A surface that mixes carboxylates with aromatic rings asks two things of a binder: it must cover nonpolar faces while leaving the neighbouring charges satisfied by polar partners or water. The largely helical site considered here, on a MafI family immunity protein from Burkholderia, posed this problem for a series of nanobody (VHH) variants.

Target sequence: MEDLERLRVLGEGFDGRLSENEIKFALGYIDFNEAPLALDALCNYICEHDVGVSMDEYGEIILLNGNFGYPLGRKIISYLKNLISSDQ

Starting nanobody: AVQLQASGGGFVQPGGSLRLSCAASGFTVSTNAMGWFRQAPGKEREFVSSIFRISGFTNYADSVKGRFTISRDNSKNTVYLQMNSLRAEDTATYYCAKIEYTGGLKTKYYWGQGTQVTVSS

All structures and binding outcomes came from prediction, and none was measured. Residues were numbered sequentially along each chain, not by an antibody scheme. Each design was made from, and compared with, the best nanobody so far, called the template.

## Design 1

In CDR3, Y to H at position 101 was combined with L to D at position 105. Y101 had rested against target E48 and H49, and L105 against the target loop from G16 to S19. The predicted call was worse binding. No reliable pose emerged, and neither change could be blamed alone.

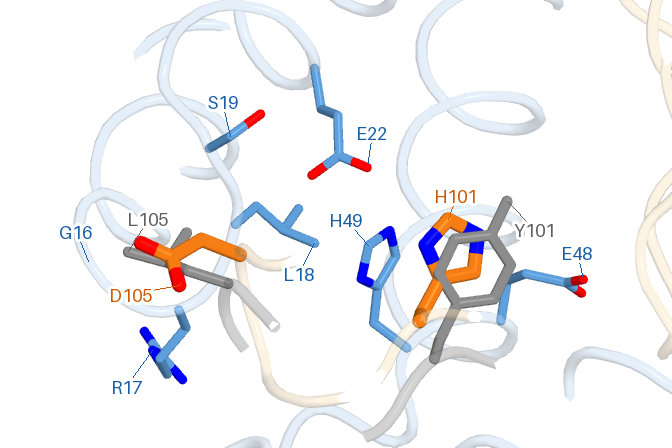
Y to H at 101 and L to D at 105, with old side chains gray, new ones orange, and target G16 to S19, E22, E48 and H49 blue. The close-ups each come from a single predicted structure, whose polar contacts are dashed; the description keeps to bonds found in a majority of the models.

## Design 2

Y to G at position 101 removed the ring that lay against target E48 and H49. With this change present, the binder's hold was expected to loosen. The complex could not be modelled with confidence, but lost packing and a more flexible CDR3 were both plausible causes.

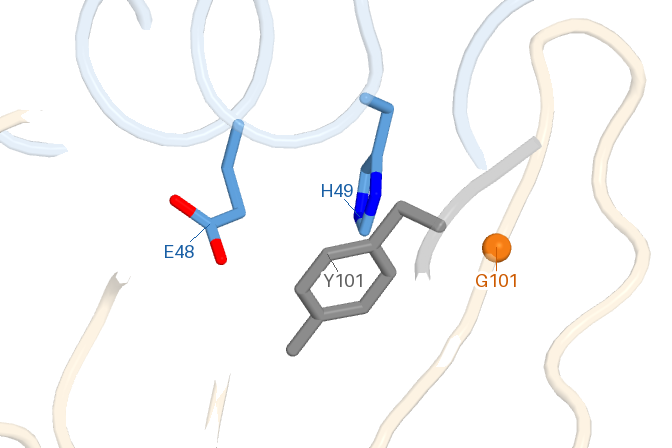
Y to G at 101, beside target E48 and H49.

## Design 3

Y to F at position 101 accompanied T to L at position 102. Y101 had contacted target E48 and H49, whereas T102 had no consistent partner. The pair was a probable large improvement in binding, and this design became the template.

F101 kept the same neighbours, L102 found no steady contact, and the backbone of binder G104 lost its hydrogen bond to target H49. These contacts did not explain the gain. Shedding a hydroxyl may have made the ring easier to bury, or leucine may have altered the loop's shape.

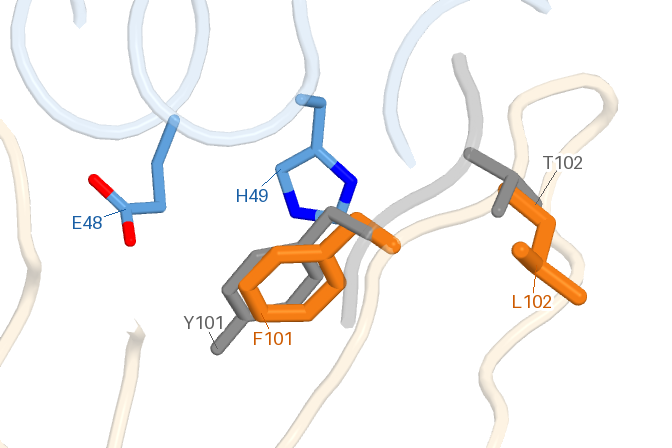
Y to F at 101 and T to L at 102, with target E48 and H49.

## Design 4

S to V at position 55, in CDR2, was paired with L to D at position 105. S55 had hydrogen-bonded to target N44 and touched I76, while L105 had covered target L18 and S19. The net prediction was poorer binding.

V55 met target K75 and I76 but could not replace the hydroxyl's bond, and D105 reached only target S19. Binder I54 also lost its backbone hydrogen bond to target E48. Either change could have been responsible.

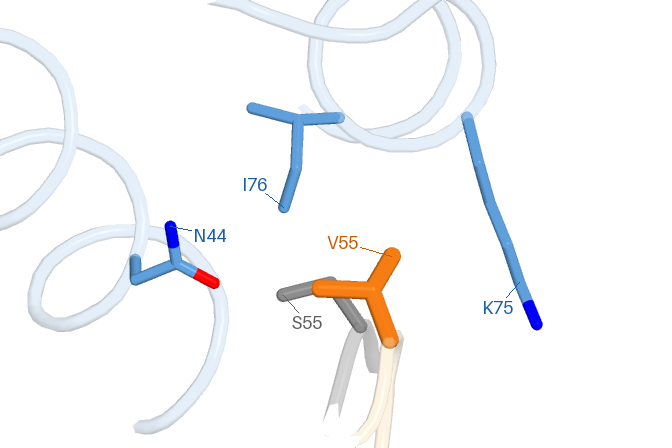
S to V at 55, among target N44, K75 and I76.

## Design 5

F to N at position 101 put a small amide in place of the ring lying on target E48 and H49. Computed affinity was far lower than the template's. N101 touched and hydrogen-bonded to H49 but no longer reached E48, and binder R53 lost its salt bridge to that glutamate. A polar bond apparently could not substitute for a broad ring face.

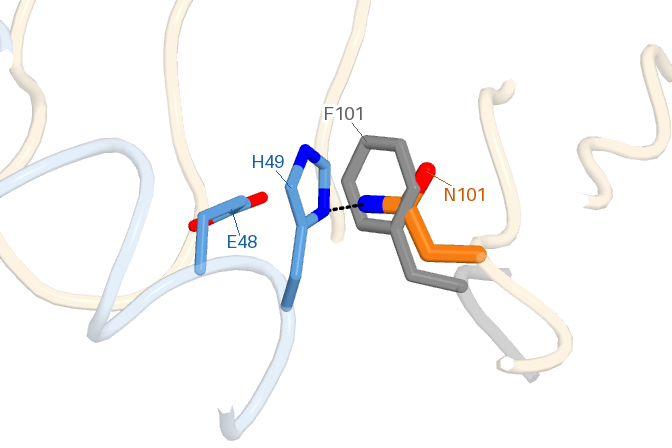
F to N at 101, beside target E48 and H49.

## Design 6

This design examined F to N at position 52, where the CDR2 ring had sat against target N44, Y45 and E48. Predicted binding was greatly diminished. No dependable pose was obtained, though asparagine was presumably too small and polar to cover this stretch of helix.

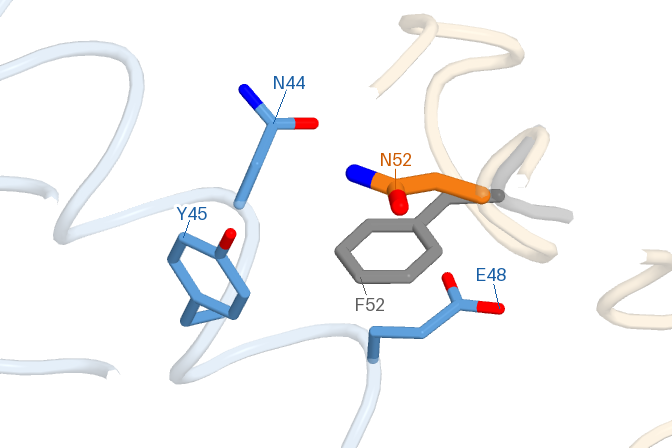
F to N at 52, laid onto the template's pose with target N44, Y45 and E48.

## Design 7

F to R at position 52 exchanged the ring on target N44, Y45 and E48 for a long, cationic side chain. The computed call was far worse binding, with no convincing placement of the nanobody. Arginine could in principle pair with E48, but charge seemed a poor replacement for the ring's packing.

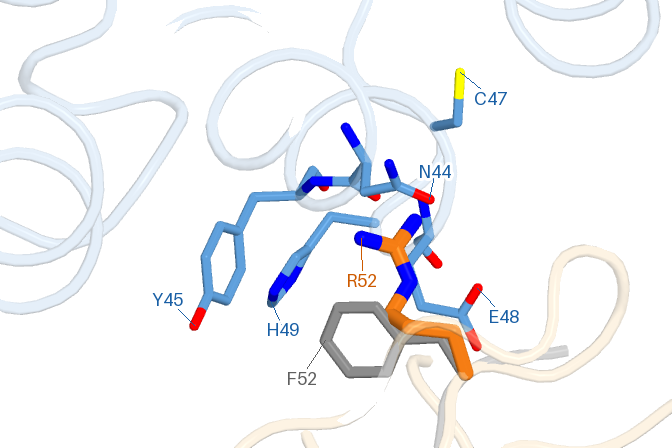
F to R at 52, overlaid on the template's pose near target N44, Y45, C47, E48 and H49.

## Design 8

F to L at position 52 was made together with S to L at position 55. F52 had contacted target N44, Y45 and E48, and S55 target N44 and I76. With both leucines present, the modelled grip loosened greatly, and the pose was uncertain. A ring and a hydrogen-bonding hydroxyl had been removed at once, so their costs could not be separated.

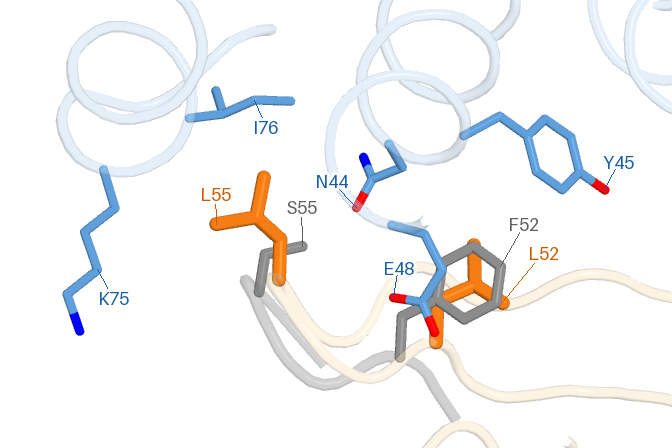
F to L at 52 and S to L at 55, with target N44, Y45, E48, K75 and I76.

## Design 9

F to S at position 57 replaced a CDR2 ring that had leaned on target A41 and N44. This was a probable improvement in binding, and the change was carried forward.

S57 hydrogen-bonded to target D40. Binder F47 and N59 gained packing against target F25, and binder I54 against target E48. Meanwhile, binder R53 gave up its packing against E48, its hydrogen bond to that residue's backbone and its salt bridge to target D50. The small hydroxyl side chain probably suited the nearby carboxylate and may have let the nanobody settle toward F25.

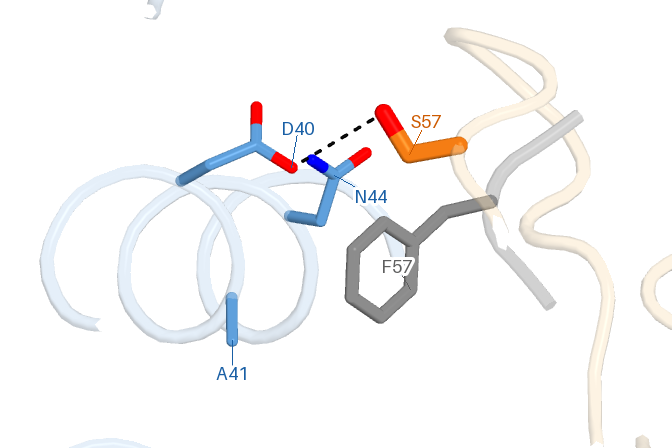
F to S at 57, near target D40, A41 and N44.

## Design 10

F to L at position 52 was made alone, replacing the ring on target N44, Y45 and E48. The predicted result was much poorer binding, without a trustworthy pose. Because leucine is also nonpolar, this suggested that the site needed the size or flatness of phenylalanine as well as its hydrophobicity.

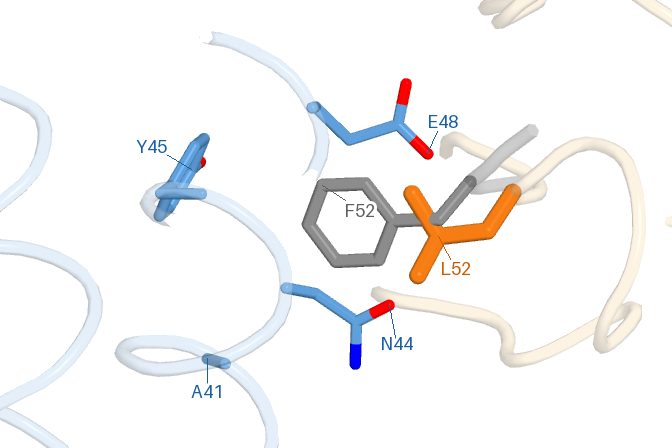
F to L at 52, laid onto the template's pose with target A41, N44, Y45 and E48.

## Design 11

F to G at position 52 was combined with L to T at position 105. F52 had covered target N44, Y45 and E48, and L105 target G16, L18 and S19. Relative to the template, expected affinity was far lower, and no clear binding geometry emerged. Given the earlier results at 52, losing the ring may have been enough, leaving the effect of threonine unknown.

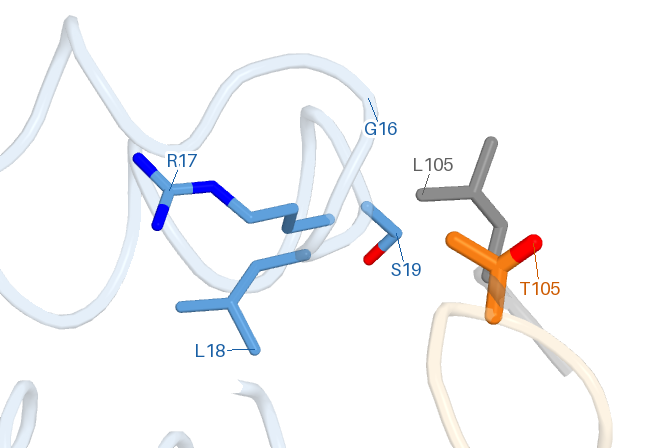
L to T at 105, beside target G16, R17, L18 and S19.

## Design 12

Two beta-branched residues were examined through F to I at position 52 and L to V at position 105. The old side chains had met the target helix at N44, Y45 and E48 and the target loop at G16, L18 and S19, respectively. Modelled binding was sharply diminished, and the pose was unresolved. Isoleucine likely could not mimic the flat ring, although the shorter valine may also have contributed.

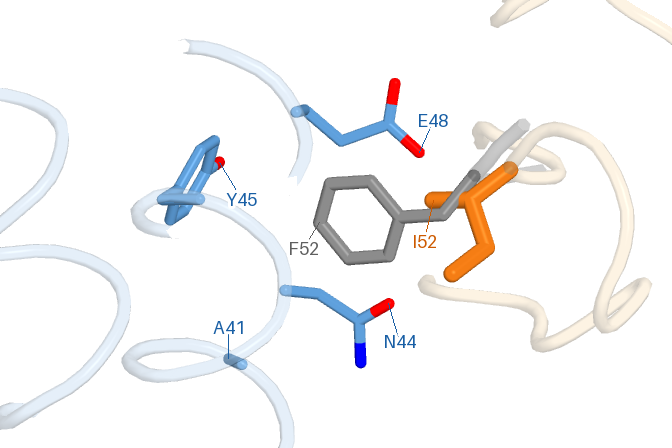
F to I at 52, overlaid on the template's pose with target A41, N44, Y45 and E48.

## Design 13

L to H at position 102 accompanied L to W at position 105. L102 had only grazed target H49, while L105 had rested on target G16, L18 and S19. Binding was predicted to be far worse.

H102 remained marginal, and W105 merely brushed G16 and S19. Binder R53 regained packing on target E48 and its salt bridge to D50, and binder G104 formed a main-chain hydrogen bond with target R17, yet these additions did not compensate. Tryptophan may have been too bulky for the loop, but its effect was not isolated.

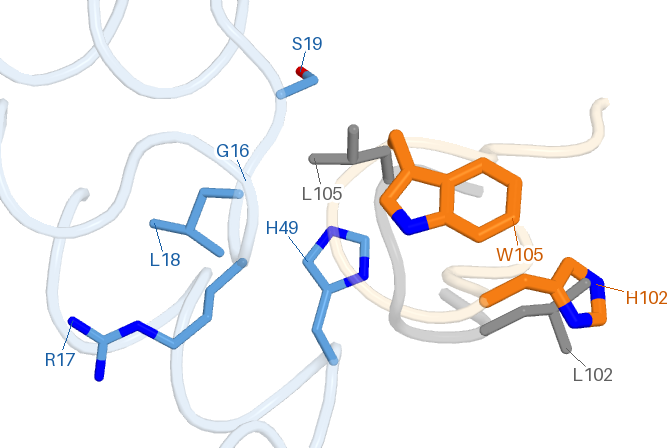
L to H at 102 and L to W at 105, with target G16 to S19 and H49.

## Design 14

N to V at position 59 replaced a CDR2 amide that had touched target F25 and hydrogen-bonded to Y29. With valine present, the binder's hold was predicted to tighten, and this design became the template.

V59 stayed against F25, while target Y29 now bonded to the backbone of binder Y60. Valine probably offered the phenyl ring a better nonpolar partner, and the main chain appeared to take over the amide's polar role.

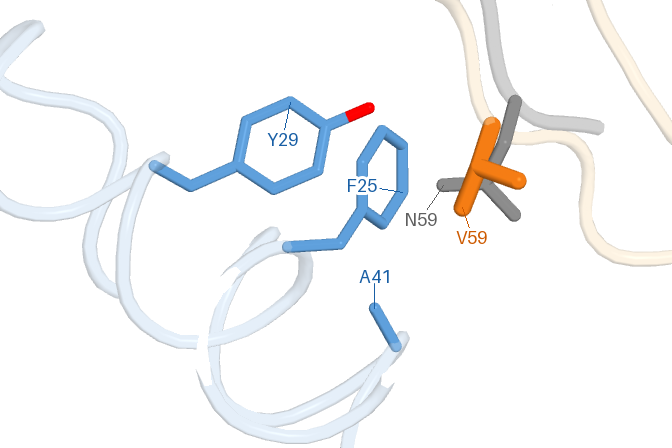
N to V at 59, near target F25, Y29 and A41.

## Design 15

L to F at position 105 enlarged the side chain lying on target G16, L18 and S19. The models indicated a probable impairment of binding. F105 kept those neighbours and added target R17, so the contacts alone gave no explanation. A rigid ring may have fitted the loop less comfortably than leucine.

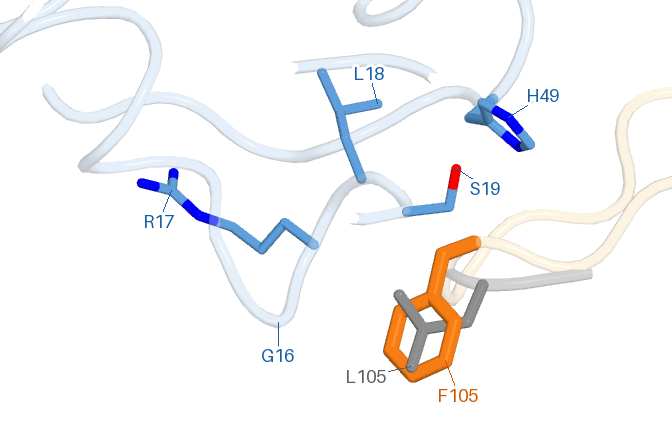
L to F at 105, with target G16 to S19 and H49.

## Design 16

S to G at position 55 removed the side chain that bonded to target N44 and touched I76. On balance, computed binding was poorer. G55 made no lasting contact, and although binder S57 picked up a hydrogen bond to N44, this apparently did not replace all that S55 had supplied.

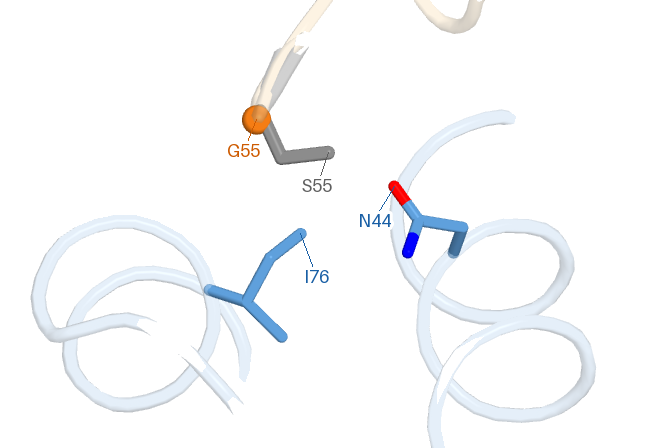
S to G at 55, beside target N44 and I76.

## Design 17

R to K at position 53 altered a CDR2 residue that had held target E48 through a salt bridge and a backbone hydrogen bond. Predicted affinity was similar to that of the template, which was retained. K53 kept the backbone bond and lay against E48 without the salt bridge, suggesting that this ion pair contributed little or was offset by the packing.

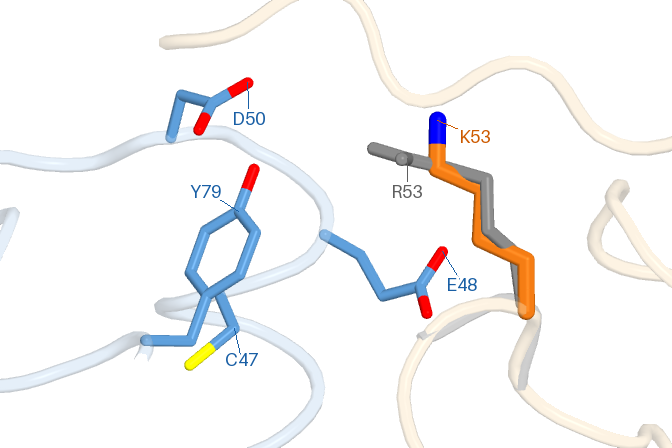
R to K at 53, among target C47, E48, D50 and Y79.

## Design 18

F to L at position 52 was examined again, now alongside binder V59, with the original ring still on target N44, Y45 and E48. Binding was predicted to be greatly diminished, and no credible pose was found. The gain at position 59 seemingly had not eased the dependence on this ring.

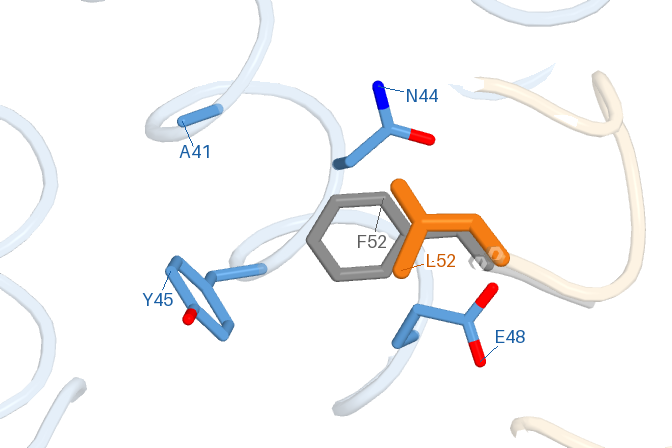
F to L at 52, laid onto the template's pose with target A41, N44, Y45 and E48.

## The resulting nanobody

Design 14 ranked best overall, with predicted binding far better than that of the starting nanobody. It carried Y to F at position 101, T to L at position 102, F to S at position 57 and N to V at position 59.

Final sequence: AVQLQASGGGFVQPGGSLRLSCAASGFTVSTNAMGWFRQAPGKEREFVSSIFRISGSTVYADSVKGRFTISRDNSKNTVYLQMNSLRAEDTATYYCAKIEFLGGLKTKYYWGQGTQVTVSS

Its interface was modelled with confidence and extended into the framework, where binder F47 lay against target F25, the Y60 backbone bonded to target Y29, D62 touched target F32, and K65 formed a salt bridge with target E34. In the loops, binder I54 packed against target C47, E48 and Y79, and the G103 backbone bonded to target H49.

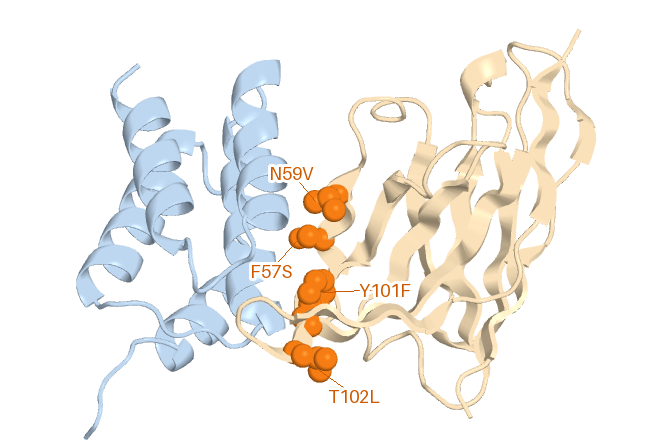
The whole final complex, with the target pale blue, the binder pale orange and side chains that differ from the start as orange spheres.

## What the target wanted from a binder

The predictions favored aromatic rings at binder positions 52 and 101, together covering target N44, Y45, E48 and H49, with phenylalanine at both in the best design. They favored small hydroxyl side chains at 55 and 57, facing target N44 and D40, and moderately sized aliphatic ones at 59 and 105, with valine against target F25 and leucine against the target loop from G16 to S19. Position 53 accepted arginine or lysine, both of which preserved the backbone bond to target E48.

The predictions disfavored every tested replacement of binder F52, even by leucine, along with glycine or asparagine at 101, glycine at 55 and phenylalanine at 105. Designs with aspartate, threonine, valine or tryptophan at 105 also ranked lower, though each carried a second change. Overall, the models favored matching each side chain's shape and polarity to its own patch of the target over simply adding bulk or contacts.